A binder for this site on a toxin from Actinomycetota faces a problem of mixed chemistry. It must cover nonpolar side chains spread over strands, a helix and loops, while accommodating charged groups that are costly to strip of water. All structures and outcomes described here are computed predictions, and none has been measured.

Target sequence: MEILRSAFRHGVADEDIHHALRGALAVDEVGEDPLRYLVLGPDRAGNLLELVVLDRPQGPAVIHAMGMRPKYRSLLPKGW

Starting binder sequence: SKEIRALISFLEEAIKAVEKAYRELSSPEKRRAVAEEELDKGKGLPSSELPQDALAALKRFAGNLKALILMLKVFLSMAKDMQ

Computed backbone of the complex, before any changes:
Amino acid sequence: MEILRSAFRHGVADEDIHHALRGALAVDEVGEDPLRYLVLGPDRAGNLLELVVLDRPQGPAVIHAMGMRPKYRSLLPKGW
Amino acid sequence: SKEIRALISFLEEAIKAVEKAYRELSSPEKRRAVAEEELDKGKGLPSSELPQDALAALKRFAGNLKALILMLKVFLSMAKDMQ
Repeated sequence: MEILRSAFRHGVADEDIHHALRGALAVDEVGEDPLRYLVLGPDRAGNLLELVVLDRPQGPAVIHAMGMRPKYRSLLPKGW
Repeated sequence: SKEIRALISFLEEAIKAVEKAYRELSSPEKRRAVAEEELDKGKGLPSSELPQDALAALKRFAGNLKALILMLKVFLSMAKDMQ
């Protein structure tokens, strides 16, 4: 799984990005050309992260990761 | 894996079909044809309103399929890292 250098700008660890991908709670298309997705999921401590993932021909890539902003809370399933 | 890639290909074709249905349902030419048919049947003045519930459902379904495809690709990519 490719994680670009830009994904580390907010200090989210590689292992927490992988944890959030494995436990993704919401996936939403947020751009085209290339296809761009918002992925919401927990880090290893259970804190919610927001990720940006590109769907590229050579494979998916994480380009952004940070603590989830409150405006995305409505995208989560109930109980989160 | 070979099975997951086959599922992705199937879902990609399903998305194309859903997007085609969306375009046809929202088409001005299709709306005019329906309006003309309603007049011919004596149903009174035709409605020009878009079928918003059906369009929203198609859009939501296409979005769900795209989300599933992305996560399948992500899981494939993470599985390859373990090899």

The starting design meets the toxin through its fourth helix. Binder Ala67, Leu70, Met71, Val74 and Met78 cover a surface that includes target Leu21, Val27, Tyr37 and Val53. Binder Lys66 and Lys73 form salt bridges with target Glu29 and Asp55, respectively. Each variant mutates the best design so far, and only those predicted to improve on it are carried forward.

## Variant 1: Met78→Ile

Met78→Ile, in the fourth helix, is predicted to leave binding about the same. The shorter, branched side chain retains target Met1 and His18 but no longer reaches Leu21 or Arg22, apparently at little cost. Methionine stays.

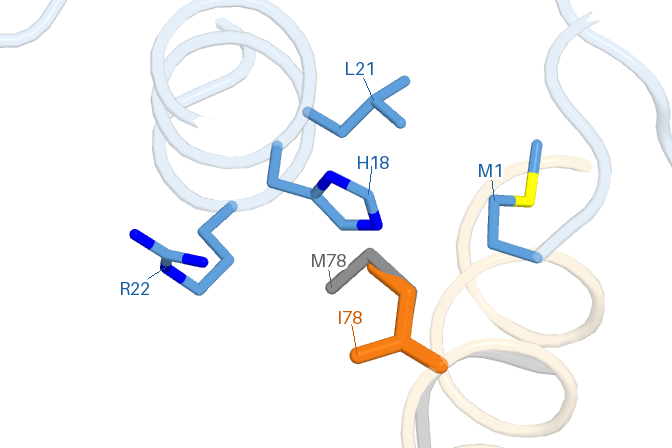
Met78→Ile, with the old side chain gray, the new one orange, and target Met1, His18, Leu21 and Arg22 blue. Throughout, dashed lines are the polar contacts of just the one model drawn; the discussion ignores those that don't recur across predictions.

## Variant 2: Val18→Leu

Val18→Leu is predicted to boost binding and is kept. This first-helix position has no steady target contact with either residue. Elsewhere, binder Leu70 shifts from target Val53 to Asp55, and binder Lys66 loses its salt bridge. Better internal packing is possible, but the contacts do not explain the gain.

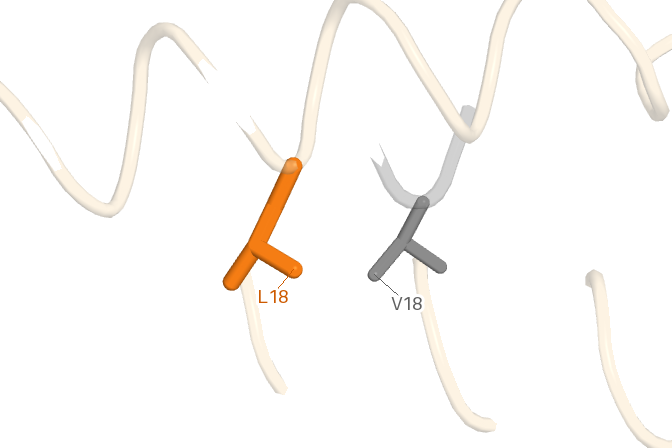
Val18→Leu, with the old binder overlaid on the new pose and no target residue nearby.

## Variant 3: Ala67→Phe

In the fourth helix, Ala67→Phe is predicted to diminish binding. Alanine touches target Val27, while the ring also reaches Ala24, Leu25 and Ala26. Binder Lys73, however, loses target Pro60, suggesting that the added bulk disturbs how the helix sits.

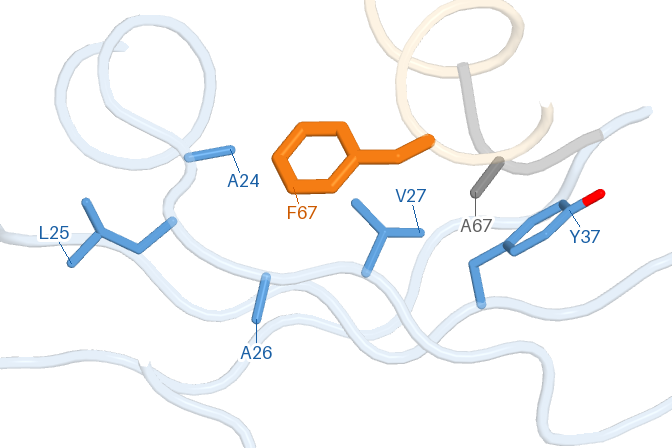
Ala67→Phe beside target Ala24, Leu25, Ala26, Val27 and Tyr37.

## Variant 4: Ser77→Phe

Predicted binding hardly changes with Ser77→Phe. Both residues lie against target Met1 and Pro60 and hydrogen-bond to the Met1 backbone, phenylalanine through its own backbone. The ring extends to target Gln58 and Gly59 without evident benefit.

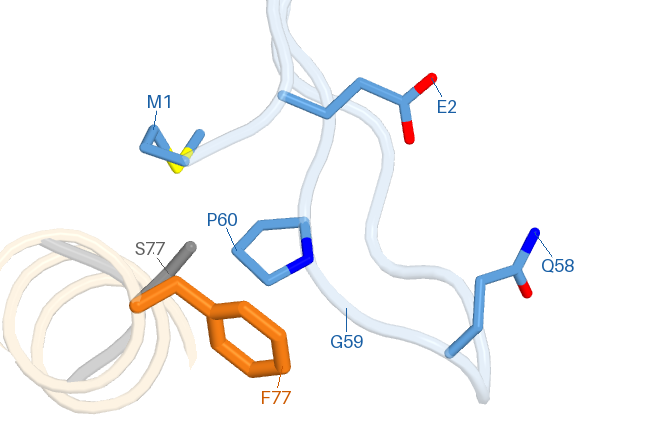
Ser77→Phe with target Met1, Gln58, Gly59 and Pro60.

## Variant 5: Met78→Gln

Met78→Gln is expected to diminish binding. Glutamine touches target Met1 and His18 and gives up Leu21 and Arg22. Isoleucine makes the same contacts without penalty, so the likely cost is partly burying a polar amide.

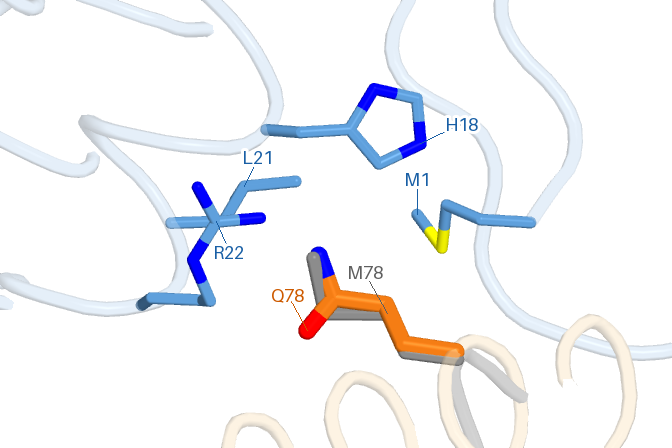
Met78→Gln with target Met1, His18, Leu21 and Arg22.

## Variant 6: Ser77→Asn

With Ser77→Asn, modelled binding holds steady. Asparagine still touches target Met1 but loses the hydrogen bond and the contact with target Pro60. Binder Lys66 replaces Lys73 as the partner of target Asp55, part of a rearrangement that may compensate.

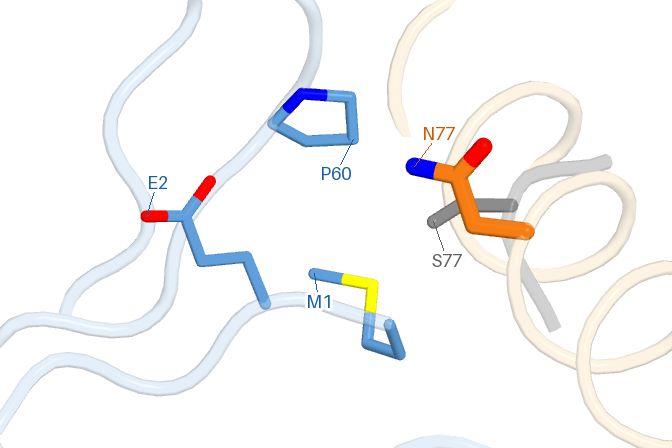
Ser77→Asn near target Met1, Glu2 and Pro60.

## Variant 7: Lys66→Val and Ser77→Trp

Together, Lys66→Val and Ser77→Trp are predicted to diminish binding sharply. Beforehand, the lysine grazes target Leu35, Tyr37 and Asp55, and the serine meets target Met1 and Pro60. Afterwards the binder cannot be placed reliably, so its contacts offer no explanation and neither mutation can be singled out.

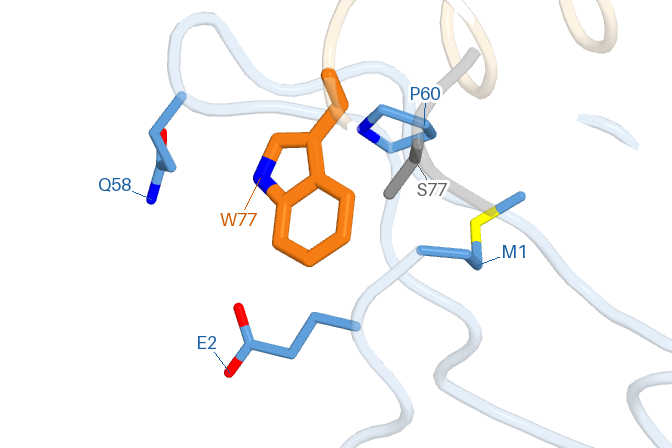
Ser77→Trp with target Met1, Glu2, Gln58 and Pro60.

## Variant 8: Phe75→Arg

Phe75→Arg makes little difference to predicted binding. The ring only brushes target Leu21 and Arg22, and arginine only brushes Arg22. This fourth-helix position seems peripheral enough to tolerate a like charge nearby.

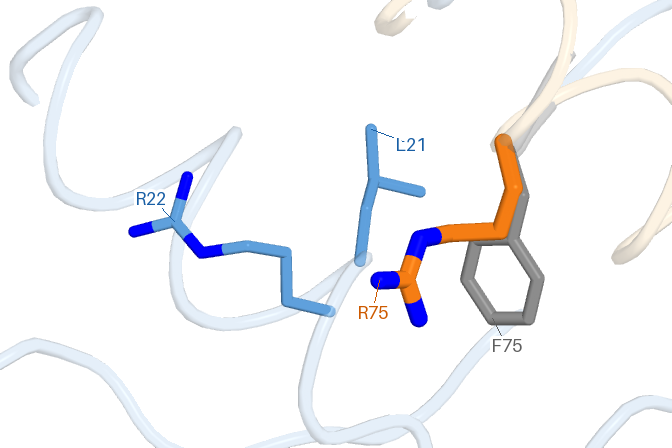
Phe75→Arg beside target Leu21 and Arg22.

## Variant 9: Gly42→Leu and Met78→Ile

The pairing of Gly42→Leu and Met78→Ile is predicted to boost binding, and both are carried forward. Isoleucine again meets target Met1 and His18, while binder position 42, in the second helix, still has no steady contact. The third helix now engages: binder Ala57 meets target Gly23, and binder Arg60 rests against target Leu25 and hydrogen-bonds to the Ala24 backbone. Leucine favors helices more than glycine does and may steady the fold, but it is not tested alone.

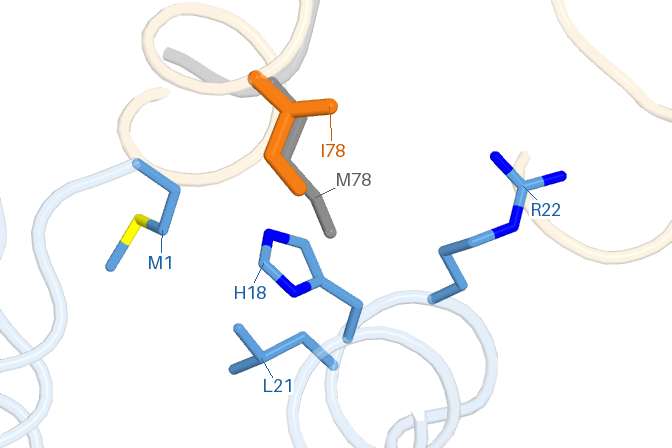
Met78→Ile among target Met1, His18, Leu21 and Arg22.

## Variant 10: Ala56→Pro

Ala56→Pro, in the third helix, leaves expected binding much as it is. Neither residue contacts the target steadily. Binder Pro51 gains target Arg22 while binder Met71 loses target Leu21, perhaps an even exchange.

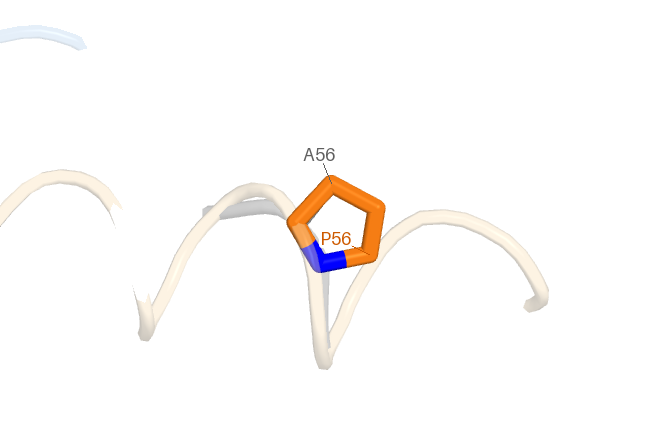
Ala56→Pro, with no target residue close enough to draw.

## Variant 11: Glu37→Lys

Glu37→Lys is predicted to diminish binding greatly. Neither side chain has a steady target contact from this second-helix position, yet binder Ala57 and Arg60 lose their hold on target Gly23, Ala24 and Leu25. Reversing the charge may upset interactions within the binder that position its third helix.

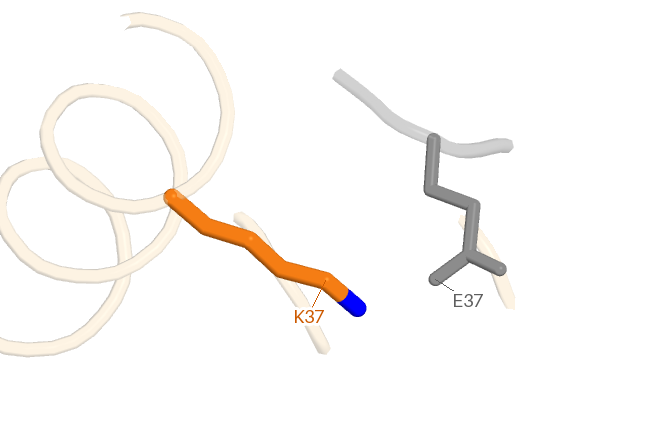
Glu37→Lys, with the old binder overlaid on the new pose and no target residue in range.

## Variant 12: Met71→Gln

Met71→Gln, in the fourth helix, is predicted to diminish binding severely. Methionine spans target Leu21, Ala24 and Val27, whereas glutamine keeps only Val27, and the contacts of binder Ala57 and Arg60 disappear. The two side chains are similar in size, which points to a mismatch between the amide and this nonpolar patch.

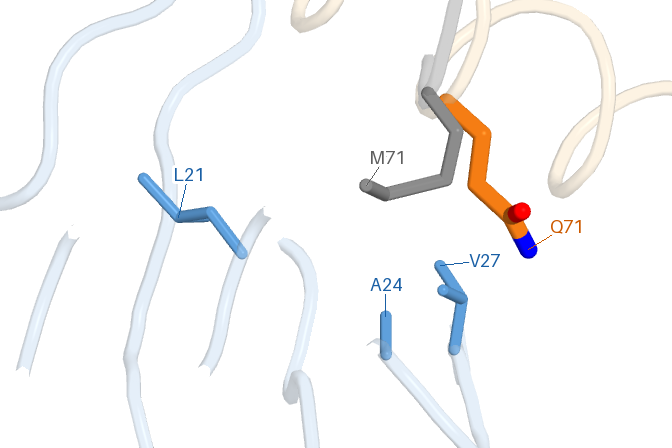
Met71→Gln facing target Leu21, Ala24 and Val27.

## Variant 13: Pro51→Val

A boost in binding is predicted for Pro51→Val, which joins the best design so far. Neither residue touches the target steadily, but binder Leu50, Asp53 and Ile78 all gain contact with target Arg22. Some contacts with target Leu21, Gly23 and Ala24 lapse. Removing proline's backbone constraint may let the third helix settle against the arginine.

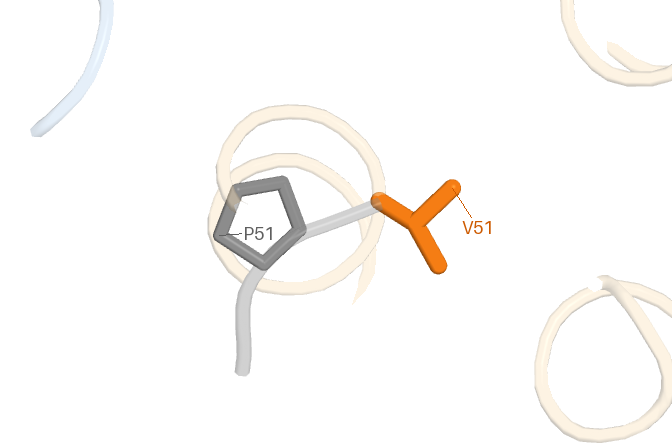
Pro51→Val, with the old binder overlaid on the new pose and no target residue nearby.

## Variant 14: Leu70→Phe and Ile78→Met

Combining Leu70→Phe with Ile78→Met leaves predicted binding essentially level. The ring keeps target Tyr37 and Val53 and adds Val27, Val39 and Asp55, while methionine regains target Leu21. Binder Lys73 no longer nestles against target Asp55 and Pro60, which may offset the wider coverage.

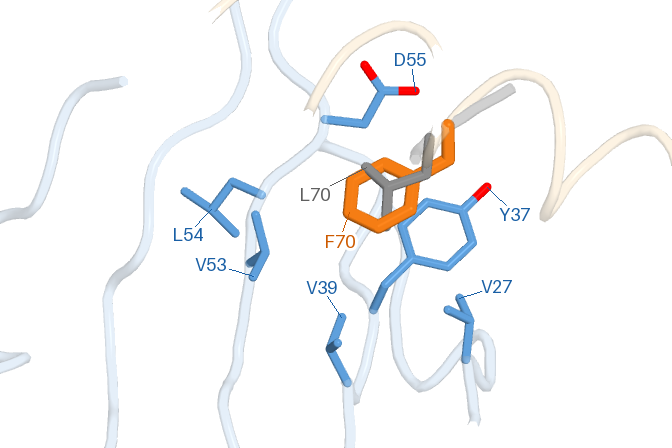
Leu70→Phe with target Val27, Tyr37, Val39, Val53 and Asp55.

## Variant 15: Leu50→Trp and Lys66→Met

Leu50→Trp with Lys66→Met is predicted to diminish binding. Tryptophan only skims target Arg22, where leucine lies snugly, and binder Asp53 loses its salt bridge to that arginine. Methionine, like lysine, makes only glancing contact with target Leu35 and Tyr37. Disruption around the arginine is a plausible cause, though the mutations are not separated.

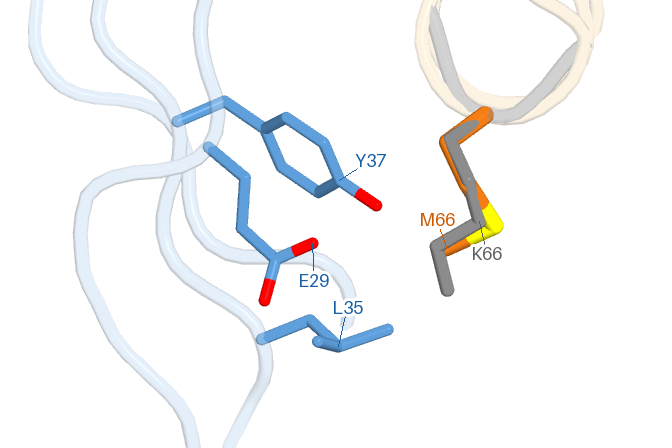
Lys66→Met near target Glu29, Leu35 and Tyr37.

## Variant 16: Glu49→Leu and Phe75→Leu

With Glu49→Leu and Phe75→Leu, binding is expected to diminish. The glutamate grazes target Arg22 and the phenylalanine now rests against it, but neither leucine makes a steady contact. Binder Asp53 and Ile78 also lose that arginine. These losses may explain the decline, without showing which mutation is responsible.

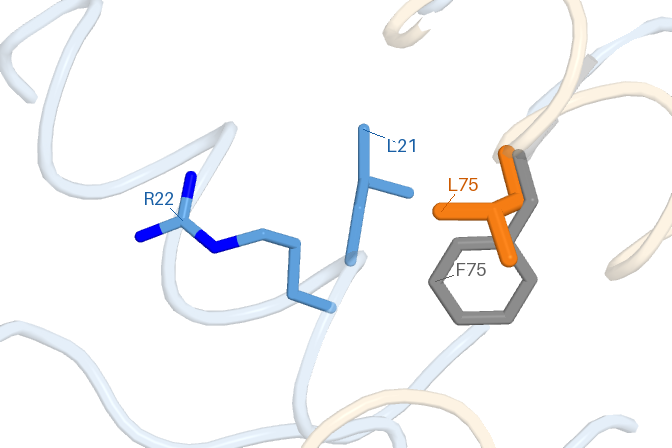
Phe75→Leu beside target Leu21 and Arg22.

## Variant 17: Asp53→Glu

Asp53→Glu is predicted to be roughly neutral for binding. Both acids lie against target Arg22 and form a salt bridge with it, so the pairing appears tolerant of chain length.

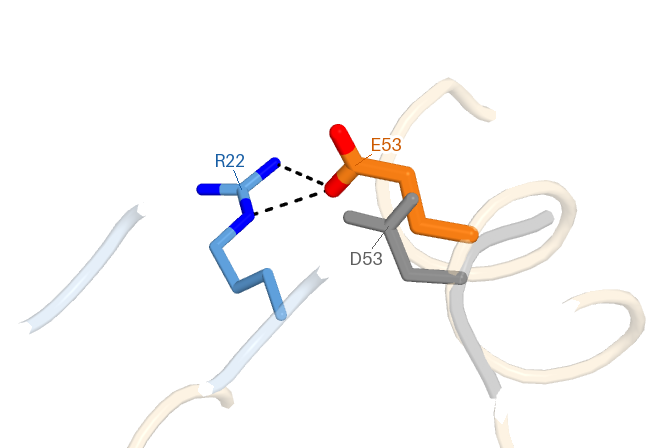
Asp53→Glu with target Arg22.

## Variant 18: Lys66→Trp

Lys66→Trp brings no appreciable change in computed binding. Lysine scarcely reaches the target, whereas tryptophan lies across target Val27, Asp28, Glu29 and Tyr37. Shielding those acids from water may cancel the benefit of broader contact.

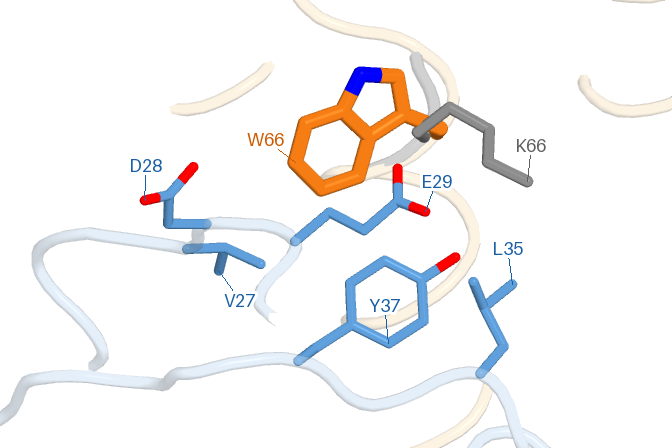
Lys66→Trp with target Val27, Asp28, Glu29, Leu35 and Tyr37.

## The resulting design

The best design overall is variant 13, which carries Val18→Leu, Gly42→Leu, Pro51→Val and Met78→Ile. Together these are predicted to boost binding greatly over the start, and the interface is modelled with confidence.

Final binder sequence: SKEIRALISFLEEAIKALEKAYRELSSPEKRRAVAEEELDKLKGLPSSELVQDALAALKRFAGNLKALILMLKVFLSIAKDMQ

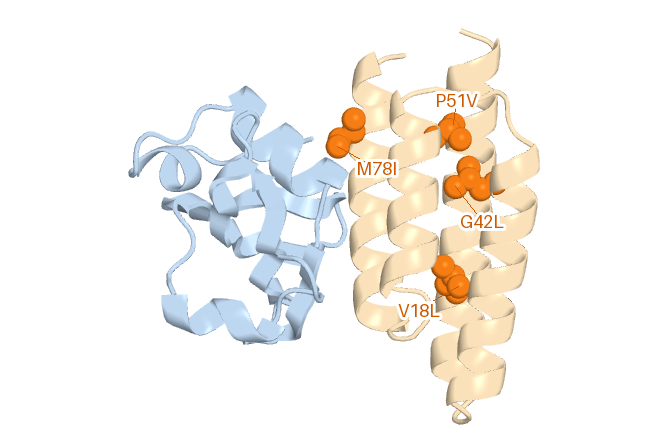
The final complex, with the target pale blue, the binder pale orange and side chains that differ from the start as orange spheres.

## What the target asks of a binder

The predictions favor a nonpolar face on the binder's fourth helix: a small residue at 67 against target Val27, methionine at 71 over target Ala24 and Val27, and hydrophobic side chains at 70, 74 and 78. Alongside, binder Lys73 pairs with target Asp55. They also favor surrounding target Arg22 with binder Leu50, Phe75 and Ile78, and meeting its charge with either acid at binder position 53. Away from the interface, they favor binder Leu18, Glu37 and Val51, and Leu42 in company with Ile78.

The binder changes to avoid are glutamine at 71 or 78, phenylalanine at 67, lysine at 37, valine at 66 combined with tryptophan at 77, and mutations that loosen the hold on target Arg22. Aromatic rings at binder positions 66, 70 and 77 can touch more of the toxin, but none of the variants carrying them is predicted to bind better.